Mutating a nanobody against a Xanthomonadales 2OG-Fe(II) oxygenase

The target is a 2OG-Fe(II) oxygenase from Xanthomonadales, or possibly one domain of it: MGFFYTQIDRYLGEYNARLPMSLPVPTRPLLEDLRIKRYRNDADDRFQPHFDAGDKYANRYMVFLWYLNDVAEGGETEFSDLGIKVQARAGRLLMFPPYWMFQHAGLKPRSNDKYIVSTYMLF

The starting nanobody, numbered sequentially along its chain, is: QVQLQESGGGLVQPGGSLRLSCAASGSISSIDVVGWYRQAPGKQREPVAISFSERYKAYAEPVKGRFTISRDNAQNKVYLQMNSLKPEDTAVYYCWLFDRRRRSESWGQGTQVTVSS

Every structure and binding effect here is a computed prediction, not a measurement.

How do F52I and R55Q change affinity for the target?

Result: They are predicted to raise it, and this mutant becomes the incumbent, the design to beat. In CDR2, Ile52 keeps the phenylalanine's packing against target Leu34 and Trp66 but gives up Val117. Binder position 55 only grazes the target before and after. Binder Tyr37 gains a hydrogen bond to the backbone of target Leu68, so the smaller side chain at 52 may let the nanobody settle differently.

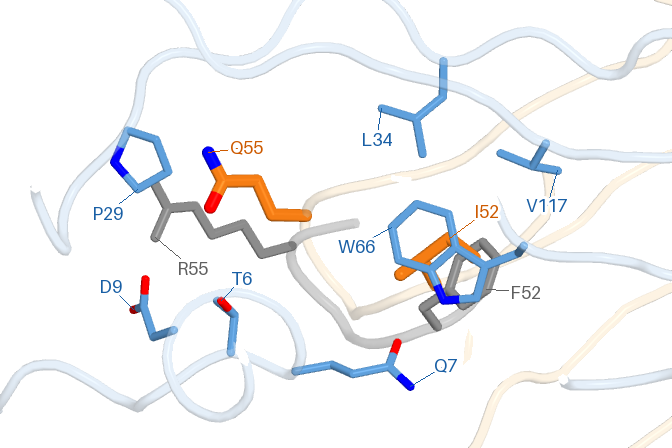
F52I and R55Q near target Thr6, Leu34 and Trp66, with old side chains gray, new ones orange and target residues blue. Only one of the repeated predictions is pictured each time, with dashes for its possible hydrogen bonds; the text follows the consensus of the predictions, so the two can differ.

In what direction, if any, would V33T, I52A, K57Y and A58L move binding?

Result: Sharply downward in the prediction, with no reliable pose. In the incumbent, Ala58 fits against target Leu34, Arg35 and Val117. Leucine may crowd that spot while alanine at binder position 52 removes hydrophobic packing, but the mutations cannot be judged separately.

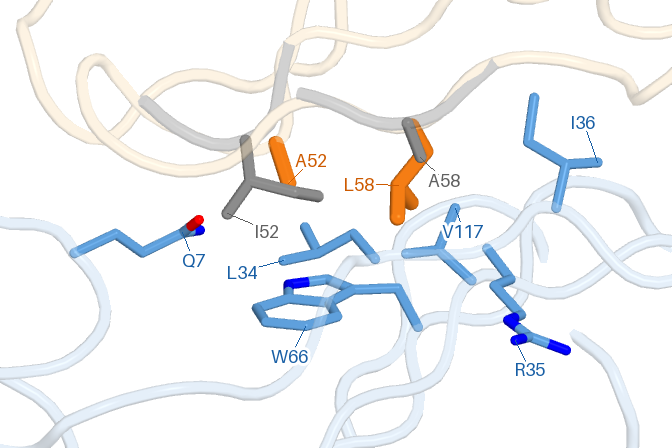
A58L and I52A laid onto the incumbent's pose, near target Leu34, Trp66 and Val117.

Do I31T, A58I and F98W improve binding?

Result: No, predicted binding is far worse, and no convincing complex forms. The incumbent's Ile31 rests on target Arg10, and its Phe98 on target Ala90 and Gly91. Either contact could suffer, though a second loss with a larger residue at binder position 58 suggests that space there is tight.

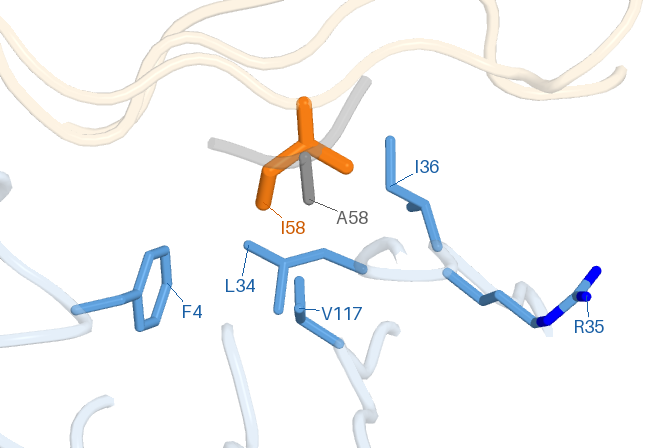
A58I beside target Leu34, Arg35, Ile36 and Val117.

If D32E and V33I were adopted, would they be worth keeping?

Result: Yes, modelled binding improves, and both are carried forward. In CDR1, Asp32 has no lasting contact, whereas Glu32 lies against target Gln7 and Tyr11 and hydrogen-bonds to the tyrosine. Its extra length plausibly brings this helix within reach. Binder Ile33, like the valine, only brushes target Trp66.

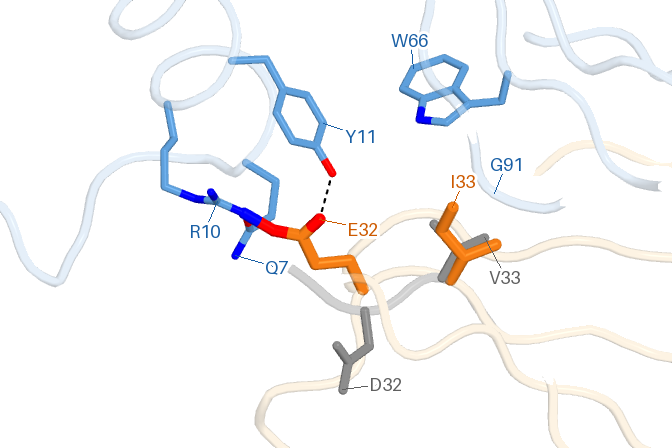
D32E and V33I near target Gln7, Tyr11 and Trp66.

Do E32D, S53I and Y59M sacrifice binding strength?

Result: Yes, predicted strength falls, and the incumbent stays. Shortening binder residue 32 loses its contacts with target Gln7 and Tyr11, and framework hydrogen bonds to the backbone of target Leu68 and Asp113 also go. Binder Ile53 adds target Thr6 to the serine's contact with Gln7, apparently too little compensation, while binder Met59 remains peripheral.

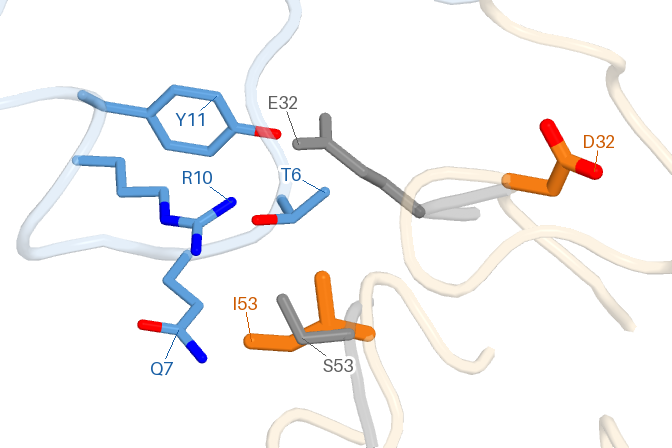
S53I and E32D near target Thr6, Gln7 and Tyr11.

How do I33V, I52L, Q55D and D99S change affinity?

Result: They are expected to lower it greatly. Binder Leu52 still meets target Trp66, but binder positions 33 and 55 lose their faint contacts, and 99 has no steady partner either way. Binder Tyr56 also stops packing against target Leu34. These modest changes do not explain so large a drop.

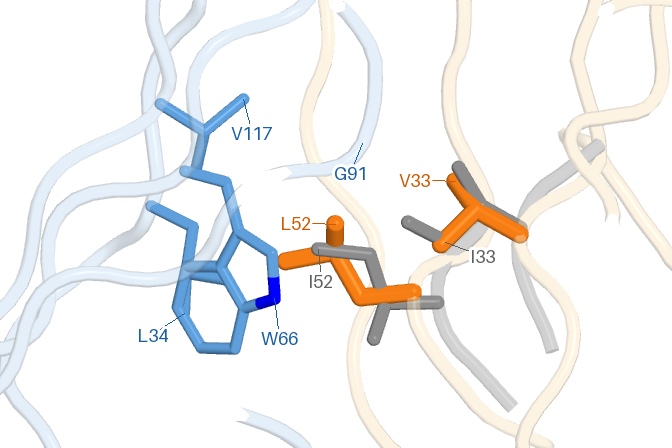
I52L and I33V near target Leu34, Trp66 and Gly91.

Which way, if at all, would E32D, Y56H, Y59M and R100Q move binding?

Result: Upward, by prediction, giving a new incumbent. In CDR3, Gln100 keeps the arginine's packing on target Tyr11 and adds hydrogen bonds to that residue and the backbone of target Gly91. Its amide can both donate and accept, which may offset the bond lost at binder position 32. Binder His56 preserves the tyrosine's contacts with target Ile8, Leu31 and Leu34, and binder residue 59 still just skims target Ile36.

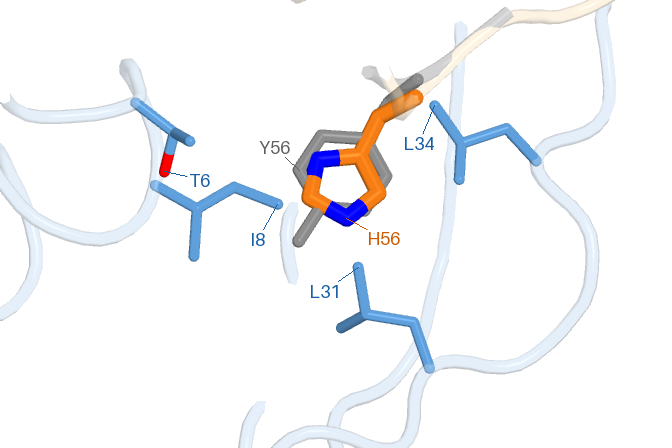
Y56H among target Ile8, Leu31 and Leu34.

Do I33Y, S53M and H56L improve binding?

Result: No, the computed effect is roughly neutral, so the incumbent stands. Binder Tyr33 hydrogen-bonds to the backbone of target Gly91, and binder Met53 reaches target Gln7 and Tyr11. However, binder Leu56 trades target Leu31 and Leu34 for Trp66, and binder Ile31 lets go of target Gln7. Gains and losses seem to cancel.

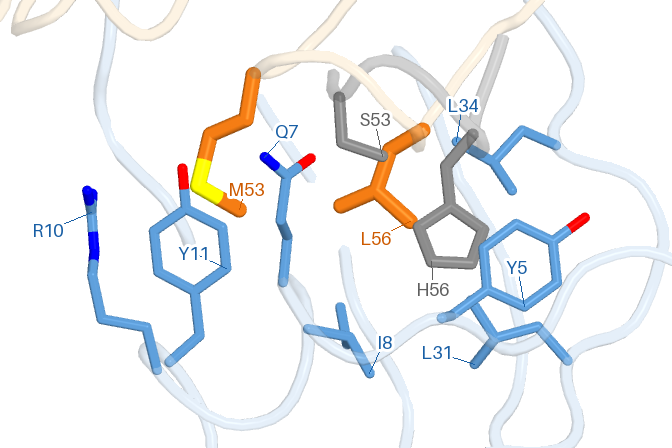
H56L and S53M near target Gln7, Ile8, Tyr11 and Leu34.

Would I31S, I52F and R103Y be worth keeping?

Result: No, predicted binding declines. Binder Ser31 loses the isoleucine's hold on target Gln7 and Arg10, and binder Tyr103 makes only glancing contacts. Binder Phe52 reaches target Phe4 and Val117, but binder Ile50 comes away from target Ile36 and Val117, suggesting that the ring gains its place at a neighbour's expense.

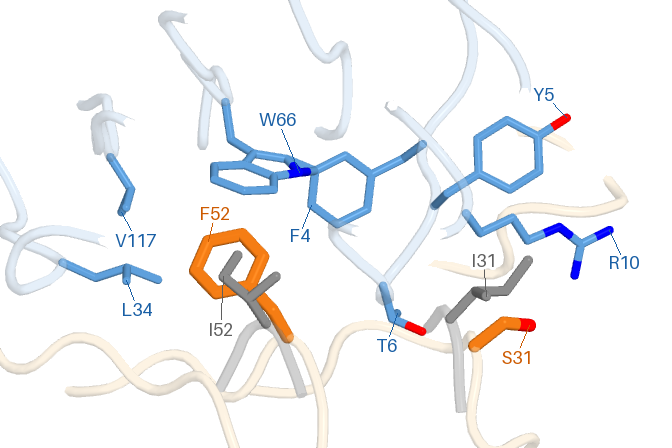
I52F and I31S near target Phe4, Arg10, Trp66 and Val117.

Do D32S, I50R and M59L sacrifice binding strength?

Result: Yes, the predicted loss is large, and the mutant cannot be placed with confidence. The incumbent's Ile50 sits among target Ile36, Leu68 and Val117, while its residues 32 and 59 hardly touch the target. Forcing a long, charged arginine into that hydrophobic patch is the likeliest cause.

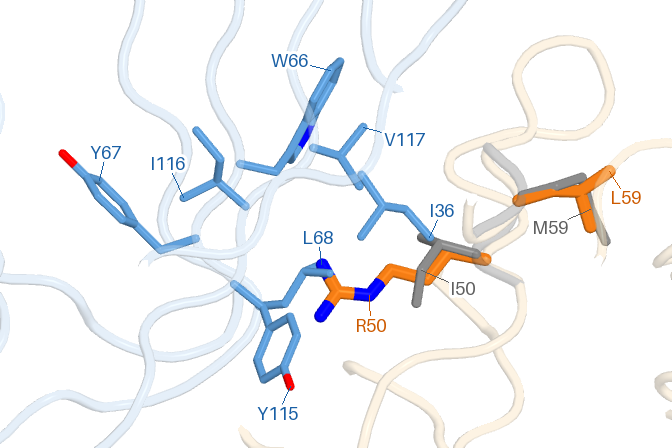
I50R and M59L laid onto the incumbent's pose, near target Ile36, Leu68 and Val117.

How do I31F, D32N, I50M and Q100R change affinity?

Result: Computed affinity falls steeply. Binder Phe31 and Asn32 both lose touch with target Gln7. Binder Met50 keeps target Leu68 but not Ile36 or Val117, and binder Arg100 lacks the glutamine's bond to target Gly91. The losses probably add up, and hydrophobicity alone may not replace isoleucine's branched shape at 50.

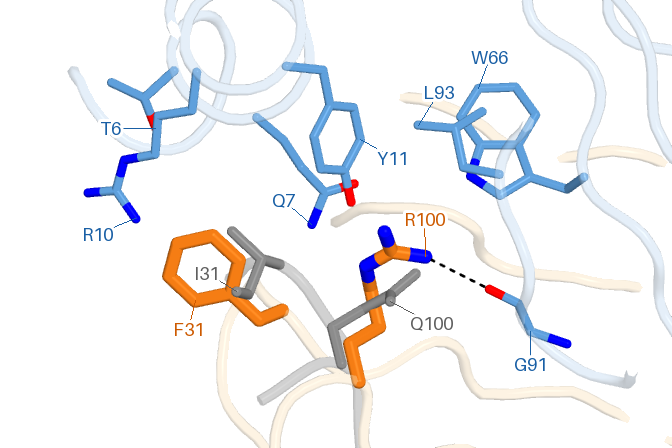
I31F and Q100R near target Gln7, Arg10, Tyr11 and Gly91.

In what direction, if any, would S29A, S53I and K57P move binding?

Result: Upward in the model, and all three join the incumbent. Where binder Ser53 only grazes target Thr6, Ile53 nestles among target Tyr5, Gln7, Ile8, Leu31 and Leu34, a largely hydrophobic group. Binder Asp32 gains a salt bridge to target Arg10 and a hydrogen bond to target Tyr11.

Binder Ala29 makes no steady contact and Pro57 very little, though proline may stiffen CDR2. S53I, E32D and Y59M, a losing set earlier, are now all present, so their value appears to depend on the surrounding residues.

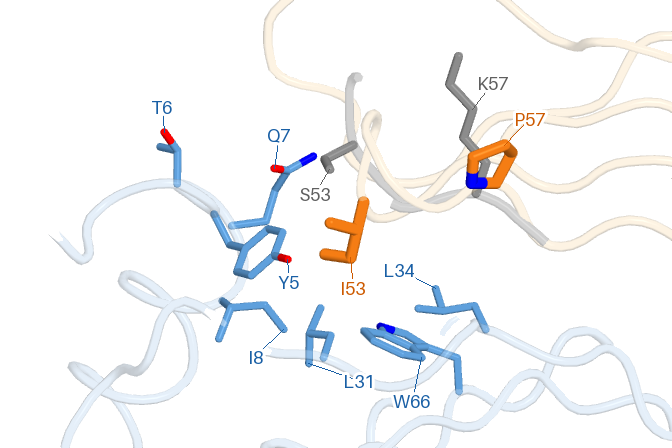
S53I and K57P near target Tyr5, Ile8, Leu31 and Leu34.

Do D32I and F98Y improve binding?

Result: No, they make predicted binding far worse. Binder Ile32 touches target Gln7 but cannot form the aspartate's polar bonds to Arg10 and Tyr11, and binder Ile53 slips off target Tyr5 and Ile8. Binder Tyr98 still covers target Ala90 and Gly91, which points tentatively to the lost carboxylate.

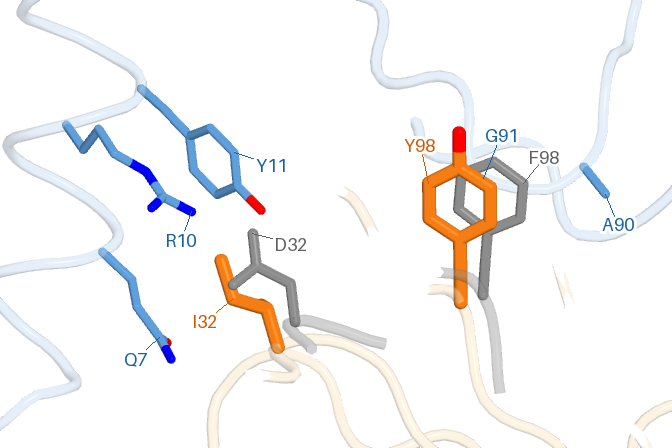
D32I and F98Y near target Arg10, Tyr11, Ala90 and Gly91.

If I33L, I52A and F98P were adopted, would they be worth keeping?

Result: No, modelled binding declines heavily and the pose shifts. Binder Ala52 no longer packs against target Trp66 and Val117, and binder Pro98 scarcely reaches target Gly91. Although binder Leu33 now leans on target Trp66, shrinking two hydrophobic side chains probably unseats the nanobody.

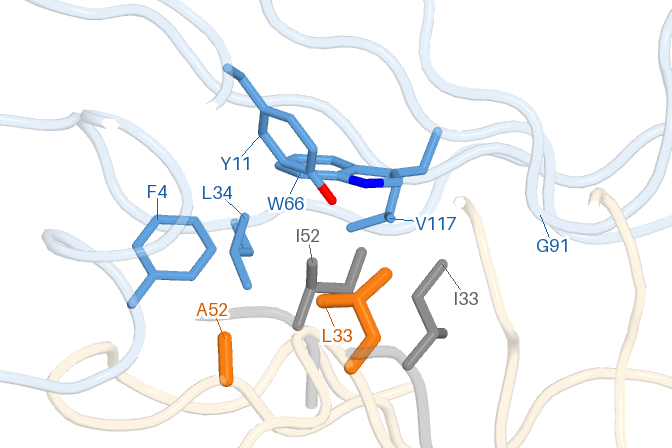
I52A and I33L near target Leu34, Trp66 and Val117.

Do D32N and A58K sacrifice binding strength?

Result: Yes, much predicted strength is lost, and no dependable pose remains. Asparagine removes the binder charge that pairs with target Arg10. Lysine puts a long, charged chain where a methyl group fits against target Leu34, Ile36 and Val117. Either could be responsible.

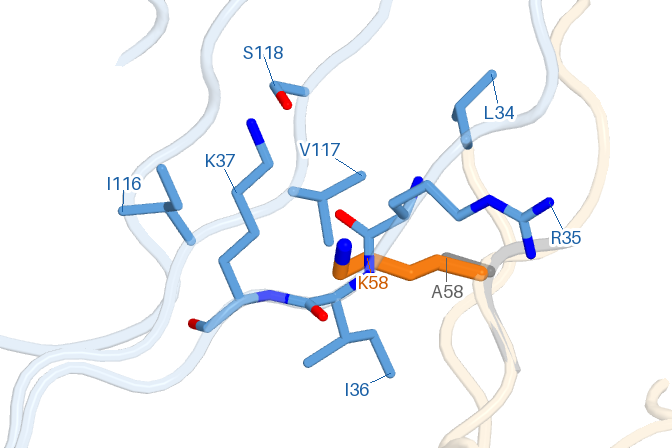
A58K laid onto the incumbent's pose, near target Leu34, Ile36 and Val117.

How do I33V and M59Y change affinity?

Result: They are predicted to lower it greatly. The nanobody shifts, bringing its Val33 against target Phe3 and Trp66, while its Asp32 loses the bonds to target Arg10 and Tyr11. Binder residue 59 just brushes target Ile36 either way. Both mutated positions make only faint contacts in the incumbent, so the cause of the shift is unclear.

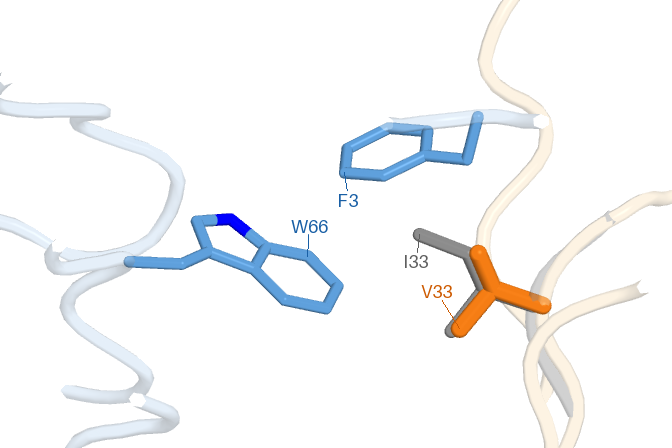
I33V near target Phe3 and Trp66, with the old binder laid onto the new pose.

The best design overall carries S29A, V33I, F52I, S53I, R55Q, Y56H, K57P, Y59M and R100Q. Its interface is modelled with confidence, and it is predicted to bind far better than the start.

Its sequence is: QVQLQESGGGLVQPGGSLRLSCAASGSIASIDIVGWYRQAPGKQREPVAISIIEQHPAMAEPVKGRFTISRDNAQNKVYLQMNSLKPEDTAVYYCWLFDQRRRSESWGQGTQVTVSS

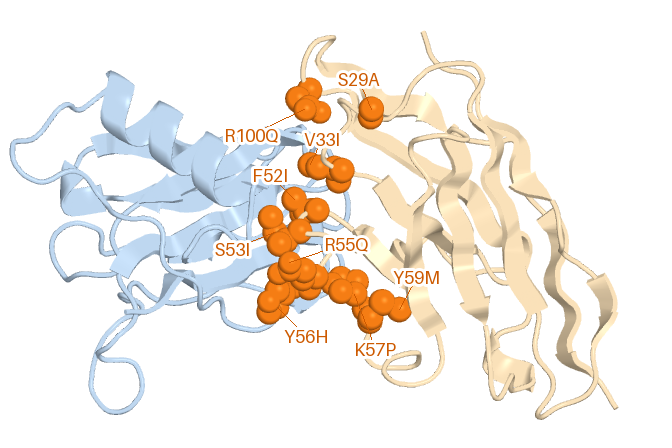
The whole final complex, with the target pale blue, the binder pale orange and side chains that differ from the start as orange spheres.

What does this target want from a binder?

The predictions favor closely fitted hydrophobic side chains in and around CDR2. Binder Pro47, Ile50, Ile52 and Ala58 together cover target Leu34, Ile36, Trp66, Leu68, Tyr115 and Val117. Binder Ile53 and His56 extend the packing to target Tyr5 and Leu31, with the histidine also hydrogen-bonding to that tyrosine. In CDR3, Phe98 lays a ring over target Ala90 and Gly91.

Around this core, they favor an acidic residue at binder position 32, facing target Arg10 and Tyr11, and binder Glu61 pairs with target Arg35. Isoleucine at binder position 33 also seems worth keeping despite its light contact.

They disfavor enlarging binder Ala58, putting charge into the hydrophobic patch, replacing Ile50 or Ile52 even with other hydrophobic residues, and removing the acid at 32. Because every mutant carries several mutations, each of these preferences is an inference from combinations.